The target is the mRNA-degrading endonuclease RelE of the RelBE toxin-antitoxin system from Actinomycetes.

Target sequence: MSDERLWRVELTSPAIRDLGRIPPRYASAIVEFLTAVLPIDPPRMGKPMHNELEGLQGARRGDYRVLYRIDQEQNALFVIRIDHCGRIYRTR

Starting nanobody, numbered sequentially along the chain: EVKLVESGGGLVQPGGSLRLSCAASGSVSSIIFRGWYRQTPGKQRDLVADIFINDNTYYGDSVKGRFTISRDNTKNTVYLQMNSLKPEDTAVYYCYGITRNVRKYWGQGTQVTVSS

The predicted pose of the binder on its target:
């Protein structure tokens, strides 16, 4: 039944391009996280970002970070970027 | 709002080849992943292969080197070329697509049977 207030997820063009740079097996795992986990409670599944990333939330899946913006009025979240967490040399 | 239709399944002898097709219609410009899963009775669907919008491909370990996924954007169709088929490849094959708003769409499935 579609009457539940499930969060809608949308990938922005930059996030889609980011996925294309990620090894396919990890990209598939990230998409699974976006479909099955993140929509459950986006404010809780991530944490607020600071400084240059103010207004965004960050959620971690494996070695990757999903940056997203929450739109409370639309009950939706918009994935802005997907990048490596920055500690592994292969994140270039 | 995306419709996927598989074709090309059938009966084939071990060692043979088969090519599956999956045509997409509707909001096809929103699709970012396309691919194939397969399912044997009593088991979960297993990922066979997928292809991302930038042509990056991924294959399950049991089919790597034998199966090839490809795409024809002019026909909005994805293909799975299956070579060196084994009885273990017998399954219902489902094509799928994932859109930019992260929704999954499935075809109805096509039976592939590999037996002598």

All structures and all effects of sequence changes described here are computed predictions, not measurements.

The first design makes the edits Phe33Asn/Phe52Val in the starting nanobody, its parent. Phe33, in CDR1, grazes the target's Ala27 and Ser28, while Phe52, in CDR2, rests on the target's Leu19 and Gly20. With these edits, the binder is expected to bind less tightly. No reliable pose emerges, so new contacts cannot be read. Removing two rings may cost too much nonpolar surface.

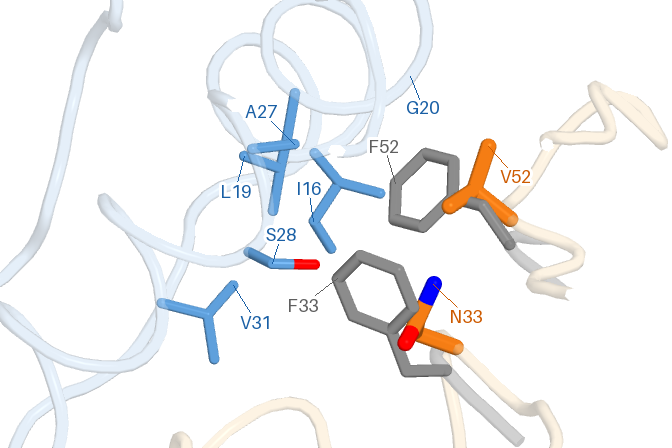
Phe33Asn/Phe52Val near target Leu19, Gly20, Ala27 and Ser28, with old side chains gray, new ones orange and target residues blue. Throughout, dashed lines are the polar contacts of just the one model drawn; the text counts only contacts that most of the models share.

Phe52Leu/Ile98Thr alters the same CDR2 contact along with CDR3's Ile98, which lies against Val31 in a target helix. Bearing these substitutions, the binder is predicted to bind less strongly, and its placement is uncertain. Threonine's hydroxyl may suit a valine neighbor poorly, but either edit could be responsible.

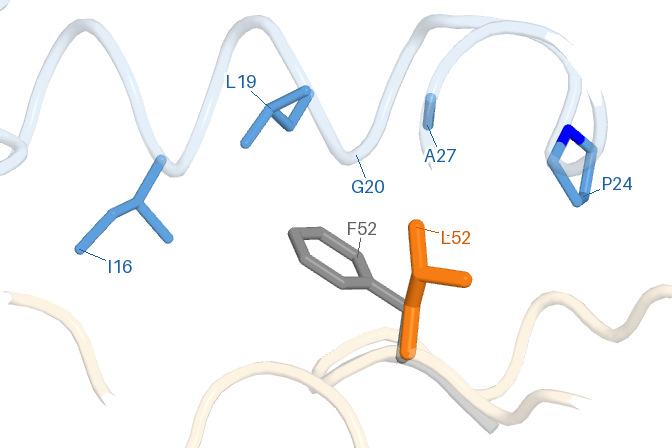
Phe52Leu with target Ile16, Leu19, Gly20, Pro24 and Ala27.

Phe52Ile changes only the residue covering the target's Leu19 and Gly20. In the prediction, this variant looks like a worse binder than the parent and has no dependable pose. Glycine leaves a flat patch on a helix, which a branched side chain may cover less well than a ring in this parent.

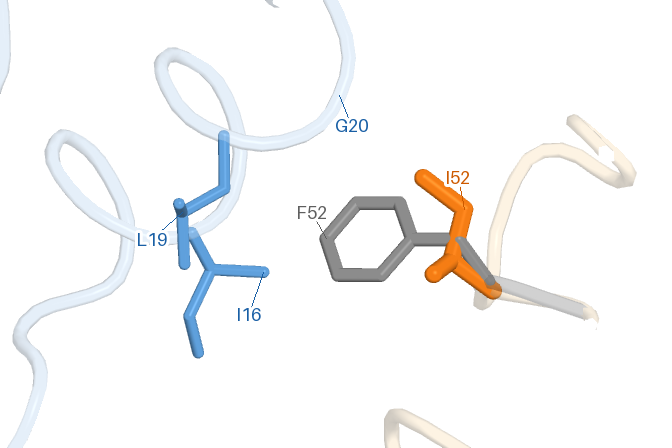
Phe52Ile, laid onto the parent's pose, with target Ile16, Leu19 and Gly20.

Arg100Gly/Asn101Asp moves to CDR3. Arg100 forms a backbone-to-backbone hydrogen bond with Leu11 on a target strand and leans on the target's Ile16; Asn101 brushes the target's Val9 and Glu10. Predicted affinity falls, and the binding position is unresolved. Glycine may loosen the loop, and aspartate could be repelled by Glu10.

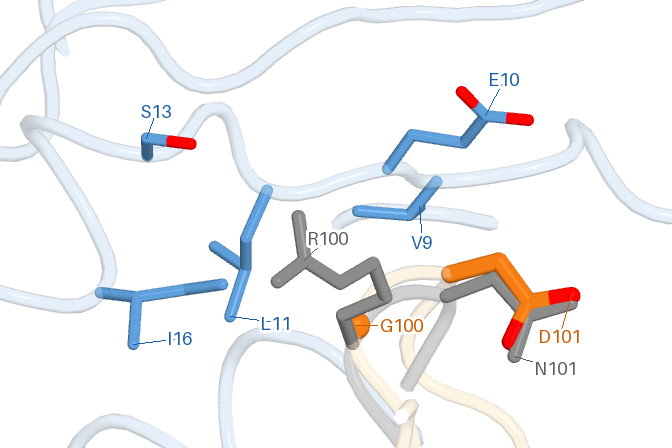
Arg100Gly/Asn101Asp with target Val9, Glu10, Leu11, Ser13 and Ile16.

Arg100Val alone replaces the residue that meets the target's Leu11 and Ile16. With this edit, the binder is expected to hold less tightly, and the model cannot place it with confidence. Valine can still make backbone hydrogen bonds, so the loss suggests that arginine's length or charge also matters.

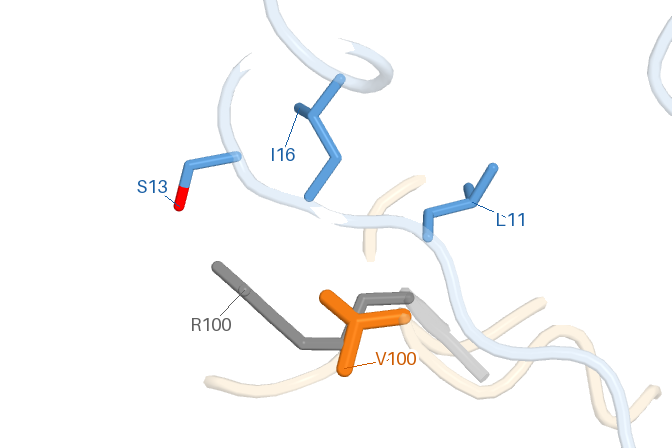
Arg100Val with target Leu11, Ser13 and Ile16.

Ile32Thr/Thr57Pro changes a CDR1 residue that sits against the target's Ile16 and a CDR2 residue that skims its Pro24. Carrying both, the binder is modelled to bind less strongly, without a settled pose. Threonine could weaken the hydrophobic contact, or proline could distort the backbone.

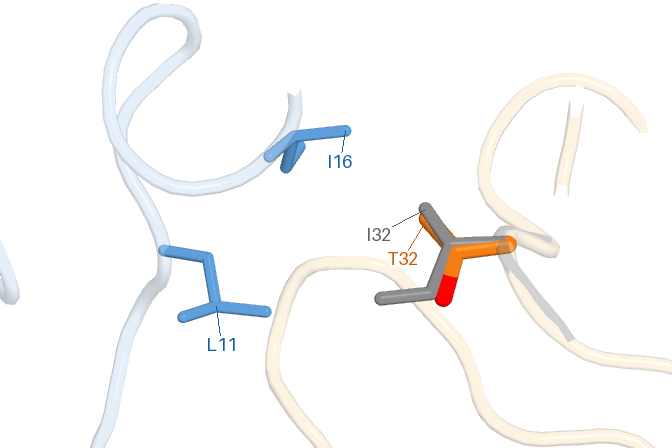
Ile32Thr, laid onto the parent's pose, with target Leu11 and Ile16.

Phe52Leu now appears by itself, replacing the ring over the target's Leu19 and Gly20. The variant looks like a weaker binder than the parent in the model, and its pose is doubtful. This edit alone is therefore enough to hurt the starting sequence, perhaps because leucine covers less surface.

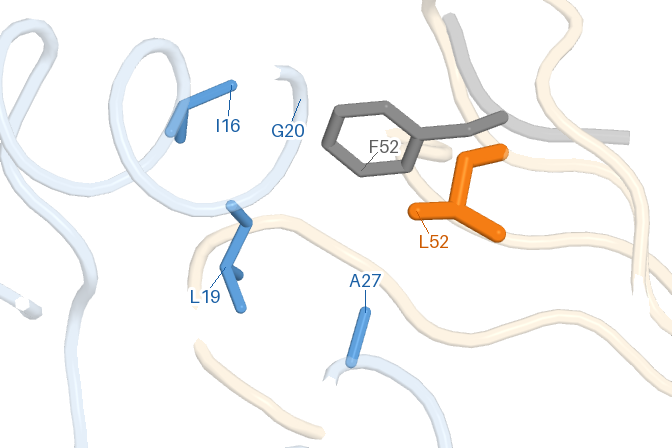
Phe52Leu with target Ile16, Leu19, Gly20 and Ala27.

Phe52Trp/Asn54Ile/Asn101Asp enlarges that ring, changes the CDR3 residue near the target's Glu10, and replaces Asn54, which hydrogen-bonds to the backbone of the target's Gly20. Computed affinity is diminished, and no trustworthy complex results. Isoleucine's side chain cannot hydrogen-bond, though crowding or charge repulsion might also explain the loss.

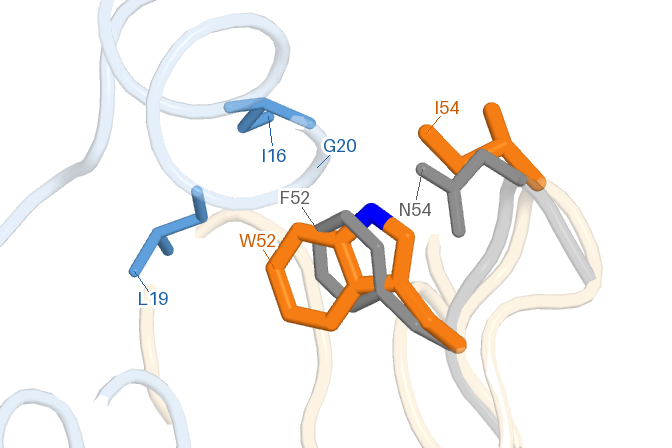
Phe52Trp/Asn54Ile, laid onto the parent's pose, with target Ile16, Leu19 and Gly20.

Phe52Tyr/Asn101Arg/Val102His revisits two of those positions and adds CDR3's Val102, which nestles among the target's Val9, Leu11, Leu34 and Thr35. With these edits, looser binding is expected, and the pose is unreliable. A bulky, polar histidine may fit this mostly nonpolar site badly, but its effect is not isolated.

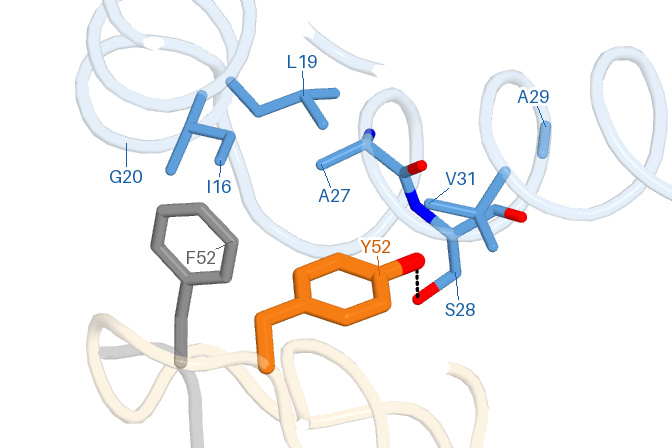
Phe52Tyr with target Ile16, Leu19, Gly20, Ala27, Ser28 and Val31.

Phe52Met exchanges the ring on the target's Leu19 and Gly20 for a flexible chain. Bearing this substitution, the binder is predicted to bind more weakly, with no well-defined position. In the starting sequence, hydrophobicity alone does not seem sufficient here.

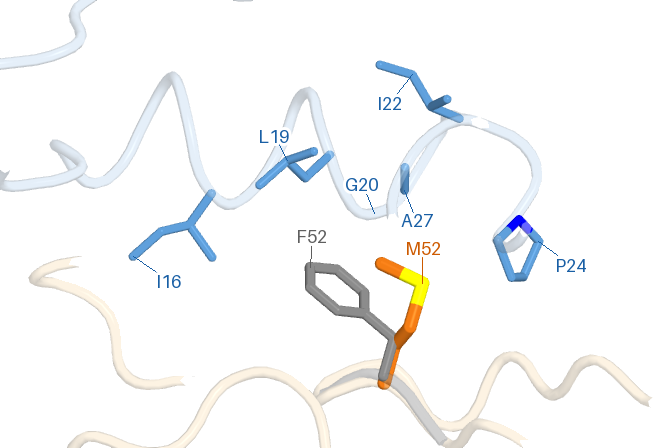
Phe52Met with target Ile16, Leu19, Gly20, Ile22, Pro24 and Ala27.

Asn56Thr/Tyr58Lys alters two CDR2 residues: Asn56 hydrogen-bonds to the backbone of the target's Gly20, and Tyr58 lies on the target's Pro24. The variant looks like a poorer binder by prediction and is not confidently docked. Threonine may be too short for the hydrogen bond, and lysine brings positive charge near the target's Arg25.

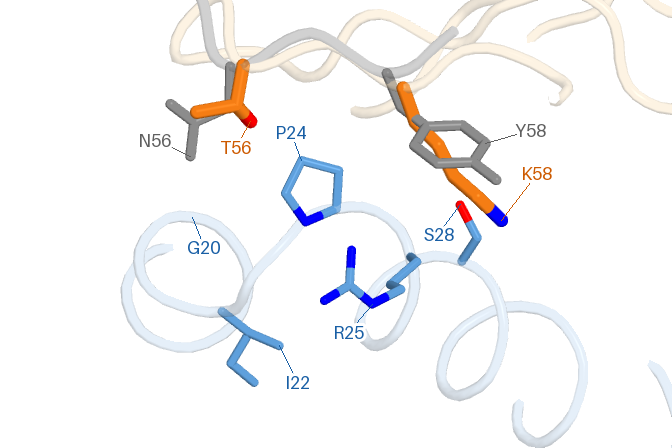
Asn56Thr/Tyr58Lys with target Gly20, Ile22, Pro24, Arg25 and Ser28.

Ile53Tyr replaces a CDR2 residue that only just reaches the target's Ile16. Predicted affinity improves over the parent. Tyrosine packs against Ile16, and the binder's Ile98 gains a contact with the target's Thr35. The longer side chain probably closes a gap against the helix. This design becomes the parent.

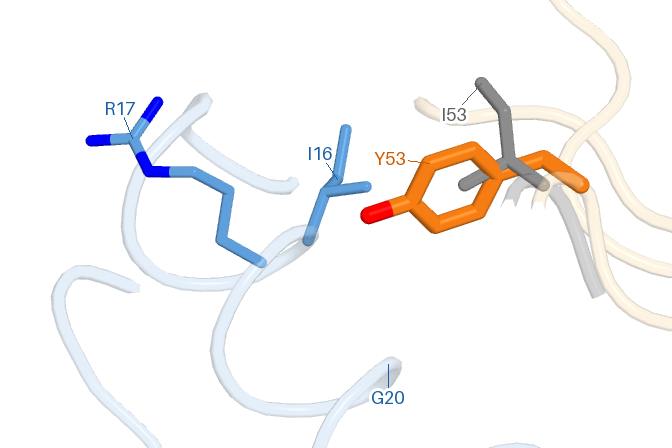
Ile53Tyr with target Ile16, Arg17 and Gly20.

Next comes Asn56Arg/Ile98Val/Asn101Ser. In the parent, Asn56 bonds to the target's Gly20 backbone and touches its Pro24, Ile98 meets its Val31 and Thr35, and Asn101 grazes its Val9 and Glu10. With these edits, the binder is expected to bind more tightly.

Arg56 keeps the old contacts and adds hydrogen bonds to the backbone of the target's Arg21 and Ile22. Val98 retains Val31 but not Thr35, and Ser101 remains peripheral. Free carbonyls at the end of a helix suit arginine, a plausible though unisolated source of the gain. All three edits carry forward.

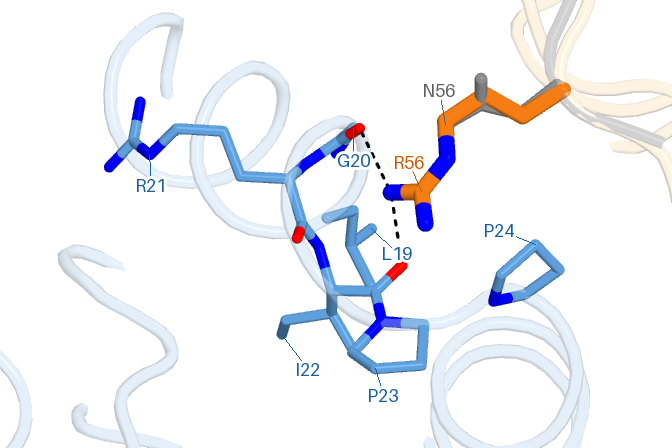
Asn56Arg with target Gly20, Arg21, Ile22, Pro23 and Pro24.

Val102Ala shortens the side chain among the target's Val9, Leu11, Leu34 and Thr35. Bearing this substitution, the binder is predicted to bind more strongly. Of those partners, alanine keeps only Val9, and the binder's Phe52 loses touch with the target's Gly20. The contacts do not explain the gain, although a smaller residue might let CDR3 settle more comfortably. Ala102 joins the parent.

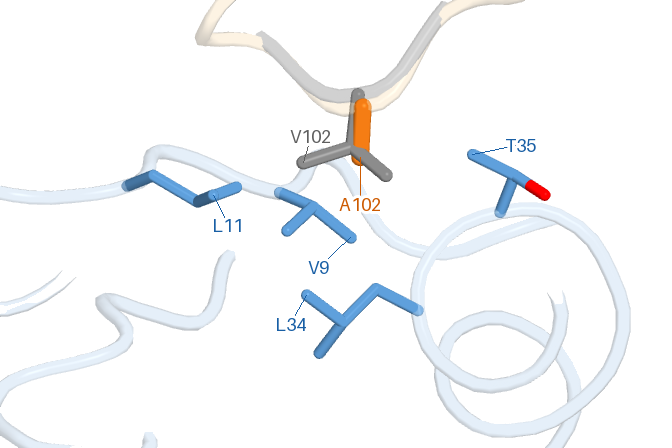
Val102Ala with target Val9, Leu11, Leu34 and Thr35.

Phe33Tyr/Arg100Gln changes a ring that now rests on the target's Ser28 and Val31, and the arginine that hydrogen-bonds to the target's Leu11 backbone and leans on its Ile16. In the model, this variant looks like a worse binder than the parent.

Tyr33 gains a hydrogen bond to Ser28 but leaves Val31. Gln100 keeps the backbone pairing and the Ile16 contact but loses the additional bond to Leu11. The binder's Phe52 also shifts from the target's Ala27 to Gly20. The new hydrogen bond apparently does not repay these losses, and the parent stays.

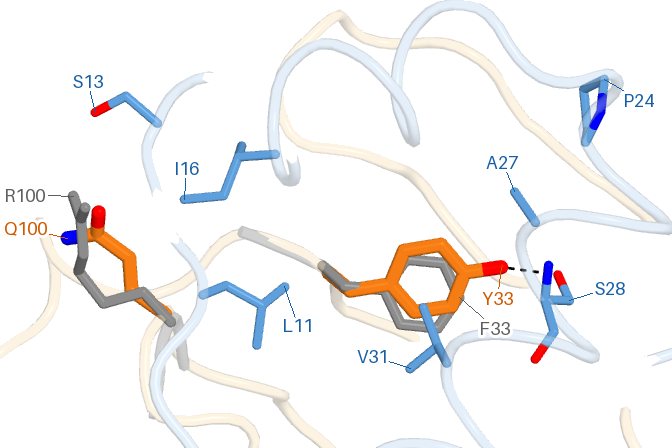
Phe33Tyr/Arg100Gln with target Leu11, Ile16, Ser28 and Val31.

Tyr53Leu/Ser101Asn/Ala102Val replaces the tyrosine, now lying on the target's Ile16 and Gly20, and restores two starting residues. In this parent, Ser101 hydrogen-bonds to the target's Glu10, and Ala102 touches its Val9. Computed affinity drops sharply.

Leu53 hardly reaches Ile16, Asn101 lacks the Glu10 bond, and the binder's Val98 loses a contact with the target's Thr35 that it has regained in the parent. Val102 recovers its broader packing to no avail. The result agrees with the earlier single edits favoring Tyr53 and Ala102, and the parent is retained.

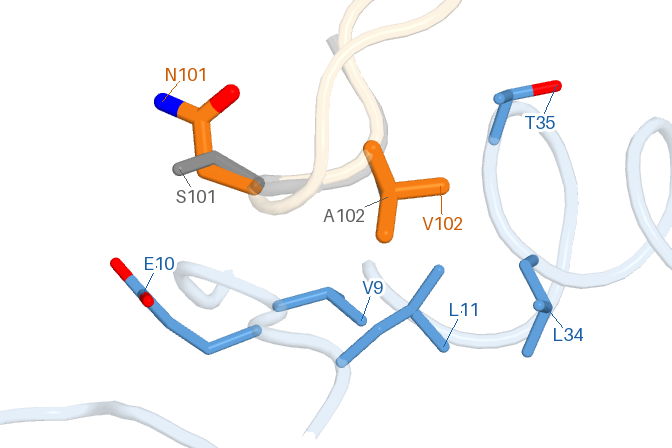
Ser101Asn/Ala102Val with target Val9, Glu10, Leu11, Leu34 and Thr35.

Thr57Ala/Tyr58Asn edits CDR2 where Thr57 skims the target's Pro24 and Tyr58 covers its Pro24 and Arg25. With this pair, tighter binding is expected. Ala57 stays marginal, while Asn58 preserves the packing and adds a hydrogen bond to the target's Ser28. A compact amide may suit this partly polar surface, though Ala57 could also contribute. The binder's Tyr53 loses contact with the target's Gly20. Both edits pass into the parent.

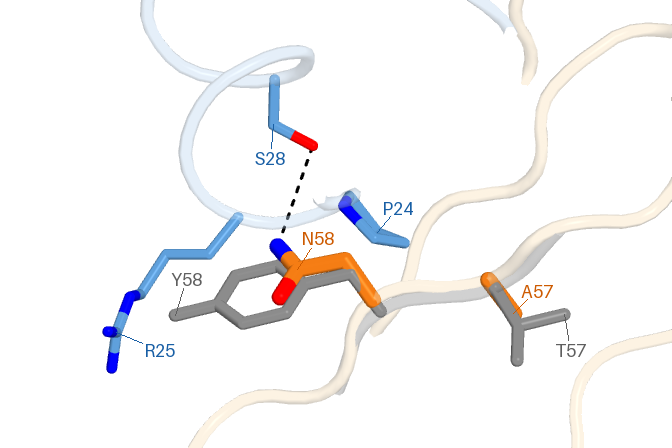
Thr57Ala/Tyr58Asn with target Pro24, Arg25 and Ser28.

Phe52Leu/Tyr96Ile replaces the ring, here packed on the target's Leu19 and Val31, and a CDR3 residue with no consistent target contact. Bearing both substitutions, the binder is predicted to bind more strongly, and it becomes the parent.

Leu52 keeps only Leu19, and Ile96 makes no lasting contact. The binder's Tyr53 regains the target's Gly20, while its Arg56 loses the bond to the target's Arg21. These contacts offer no clear explanation. Since Phe52Leu alone hurts the starting sequence, its effect may depend on the accumulated edits, or Ile96 may compensate by reshaping the binder.

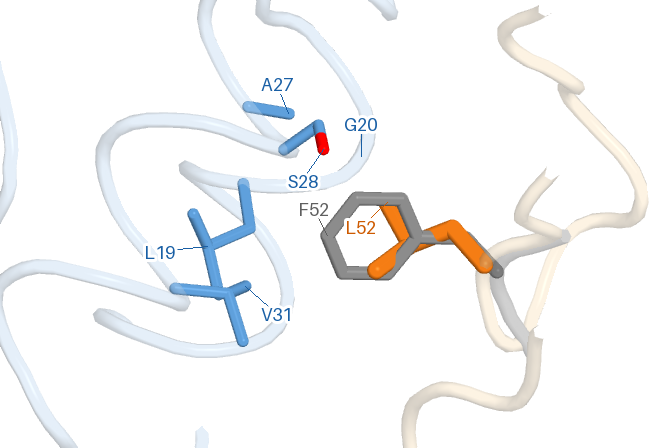
Phe52Leu with target Leu19, Gly20, Ala27, Ser28 and Val31.

Asp50Pro/Val98Ile/Arg100Gln involves both CDR2 and CDR3. Asp50 hydrogen-bonds to the target's Ser28, and Val98 packs on its Val31 and Thr35. Arg100 now forms a salt bridge with the target's Glu10, hydrogen-bonds to its Leu11 and Ser13, and rests on its Ile16. By prediction, this variant looks like a far worse binder than the parent.

Pro50 loses the Ser28 bond, Gln100 keeps only the backbone pairing with Leu11, and Ile98 touches the same residues as valine. The binder's Leu52 slides from the target's Leu19 to Pro24 and Ala27, and its Arg56 regains the target's Arg21. The lost polar contacts are a likely cause, and the edits are not kept.

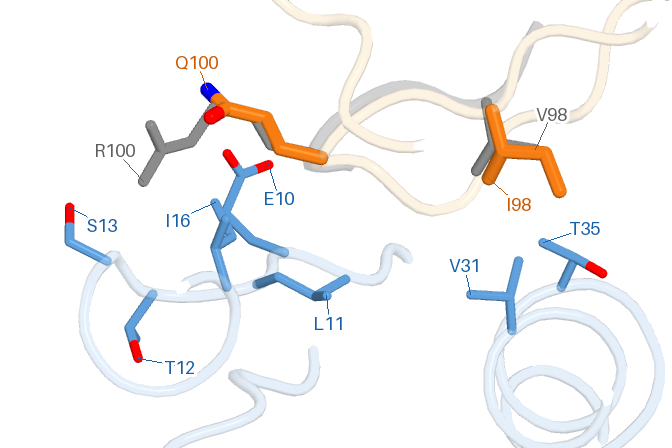
Val98Ile/Arg100Gln with target Glu10, Leu11, Ser13, Ile16, Val31 and Thr35.

The best design overall carries Phe52Leu/Ile53Tyr/Asn56Arg/Thr57Ala/Tyr58Asn/Tyr96Ile/Ile98Val/Asn101Ser/Val102Ala. It is predicted to bind far better than the starting nanobody, and its interface is modelled with confidence.

Its sequence is: EVKLVESGGGLVQPGGSLRLSCAASGSVSSIIFRGWYRQTPGKQRDLVADILYNDRANYGDSVKGRFTISRDNTKNTVYLQMNSLKPEDTAVYYCIGVTRSARKYWGQGTQVTVSS

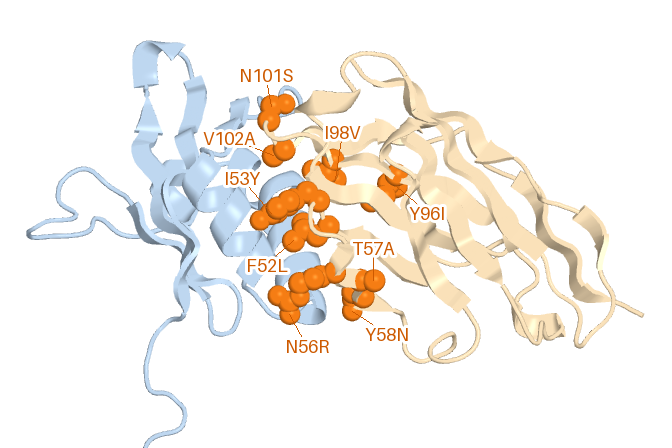
The final complex, with the target pale blue, the binder pale orange and side chains that differ from the start as orange spheres.

Along this target's strand, the predictions favor arginine at binder position 100, pairing with the Leu11 backbone and reaching Glu10, Ser13 and Ile16. They favor alanine at 102, which in the final model touches the target's Val9, Leu34 and Thr35. Nearby, the binder's Val98 covers the target's Val31 and Thr35, and its Lys104, never varied, forms a salt bridge with the target's Glu32.

On the target's helices, the favored binder combines nonpolar packing with hydrogen bonds. Its Ile32 and Tyr53 meet Ile16, its Phe33 covers Ser28 and Val31, and a hydrophobic residue at 52 meets Leu19. Its Asn54 and Arg56 bond to the target backbone around Gly20, its Asp50 bonds to Ser28, and its Asn58 lies against Pro24 and Arg25.

The predictions argue against replacing Arg100, shrinking Tyr53 or adding bulk at 102. With less certainty, because the edits come in groups, they also disfavor aspartate at 101, proline at 50 or 57, and the loss of hydrogen bonding at 54 or 56. Position 52 depends on context: phenylalanine is preferred in the starting sequence, and leucine appears in an improved design only alongside Ile96 and the other retained edits.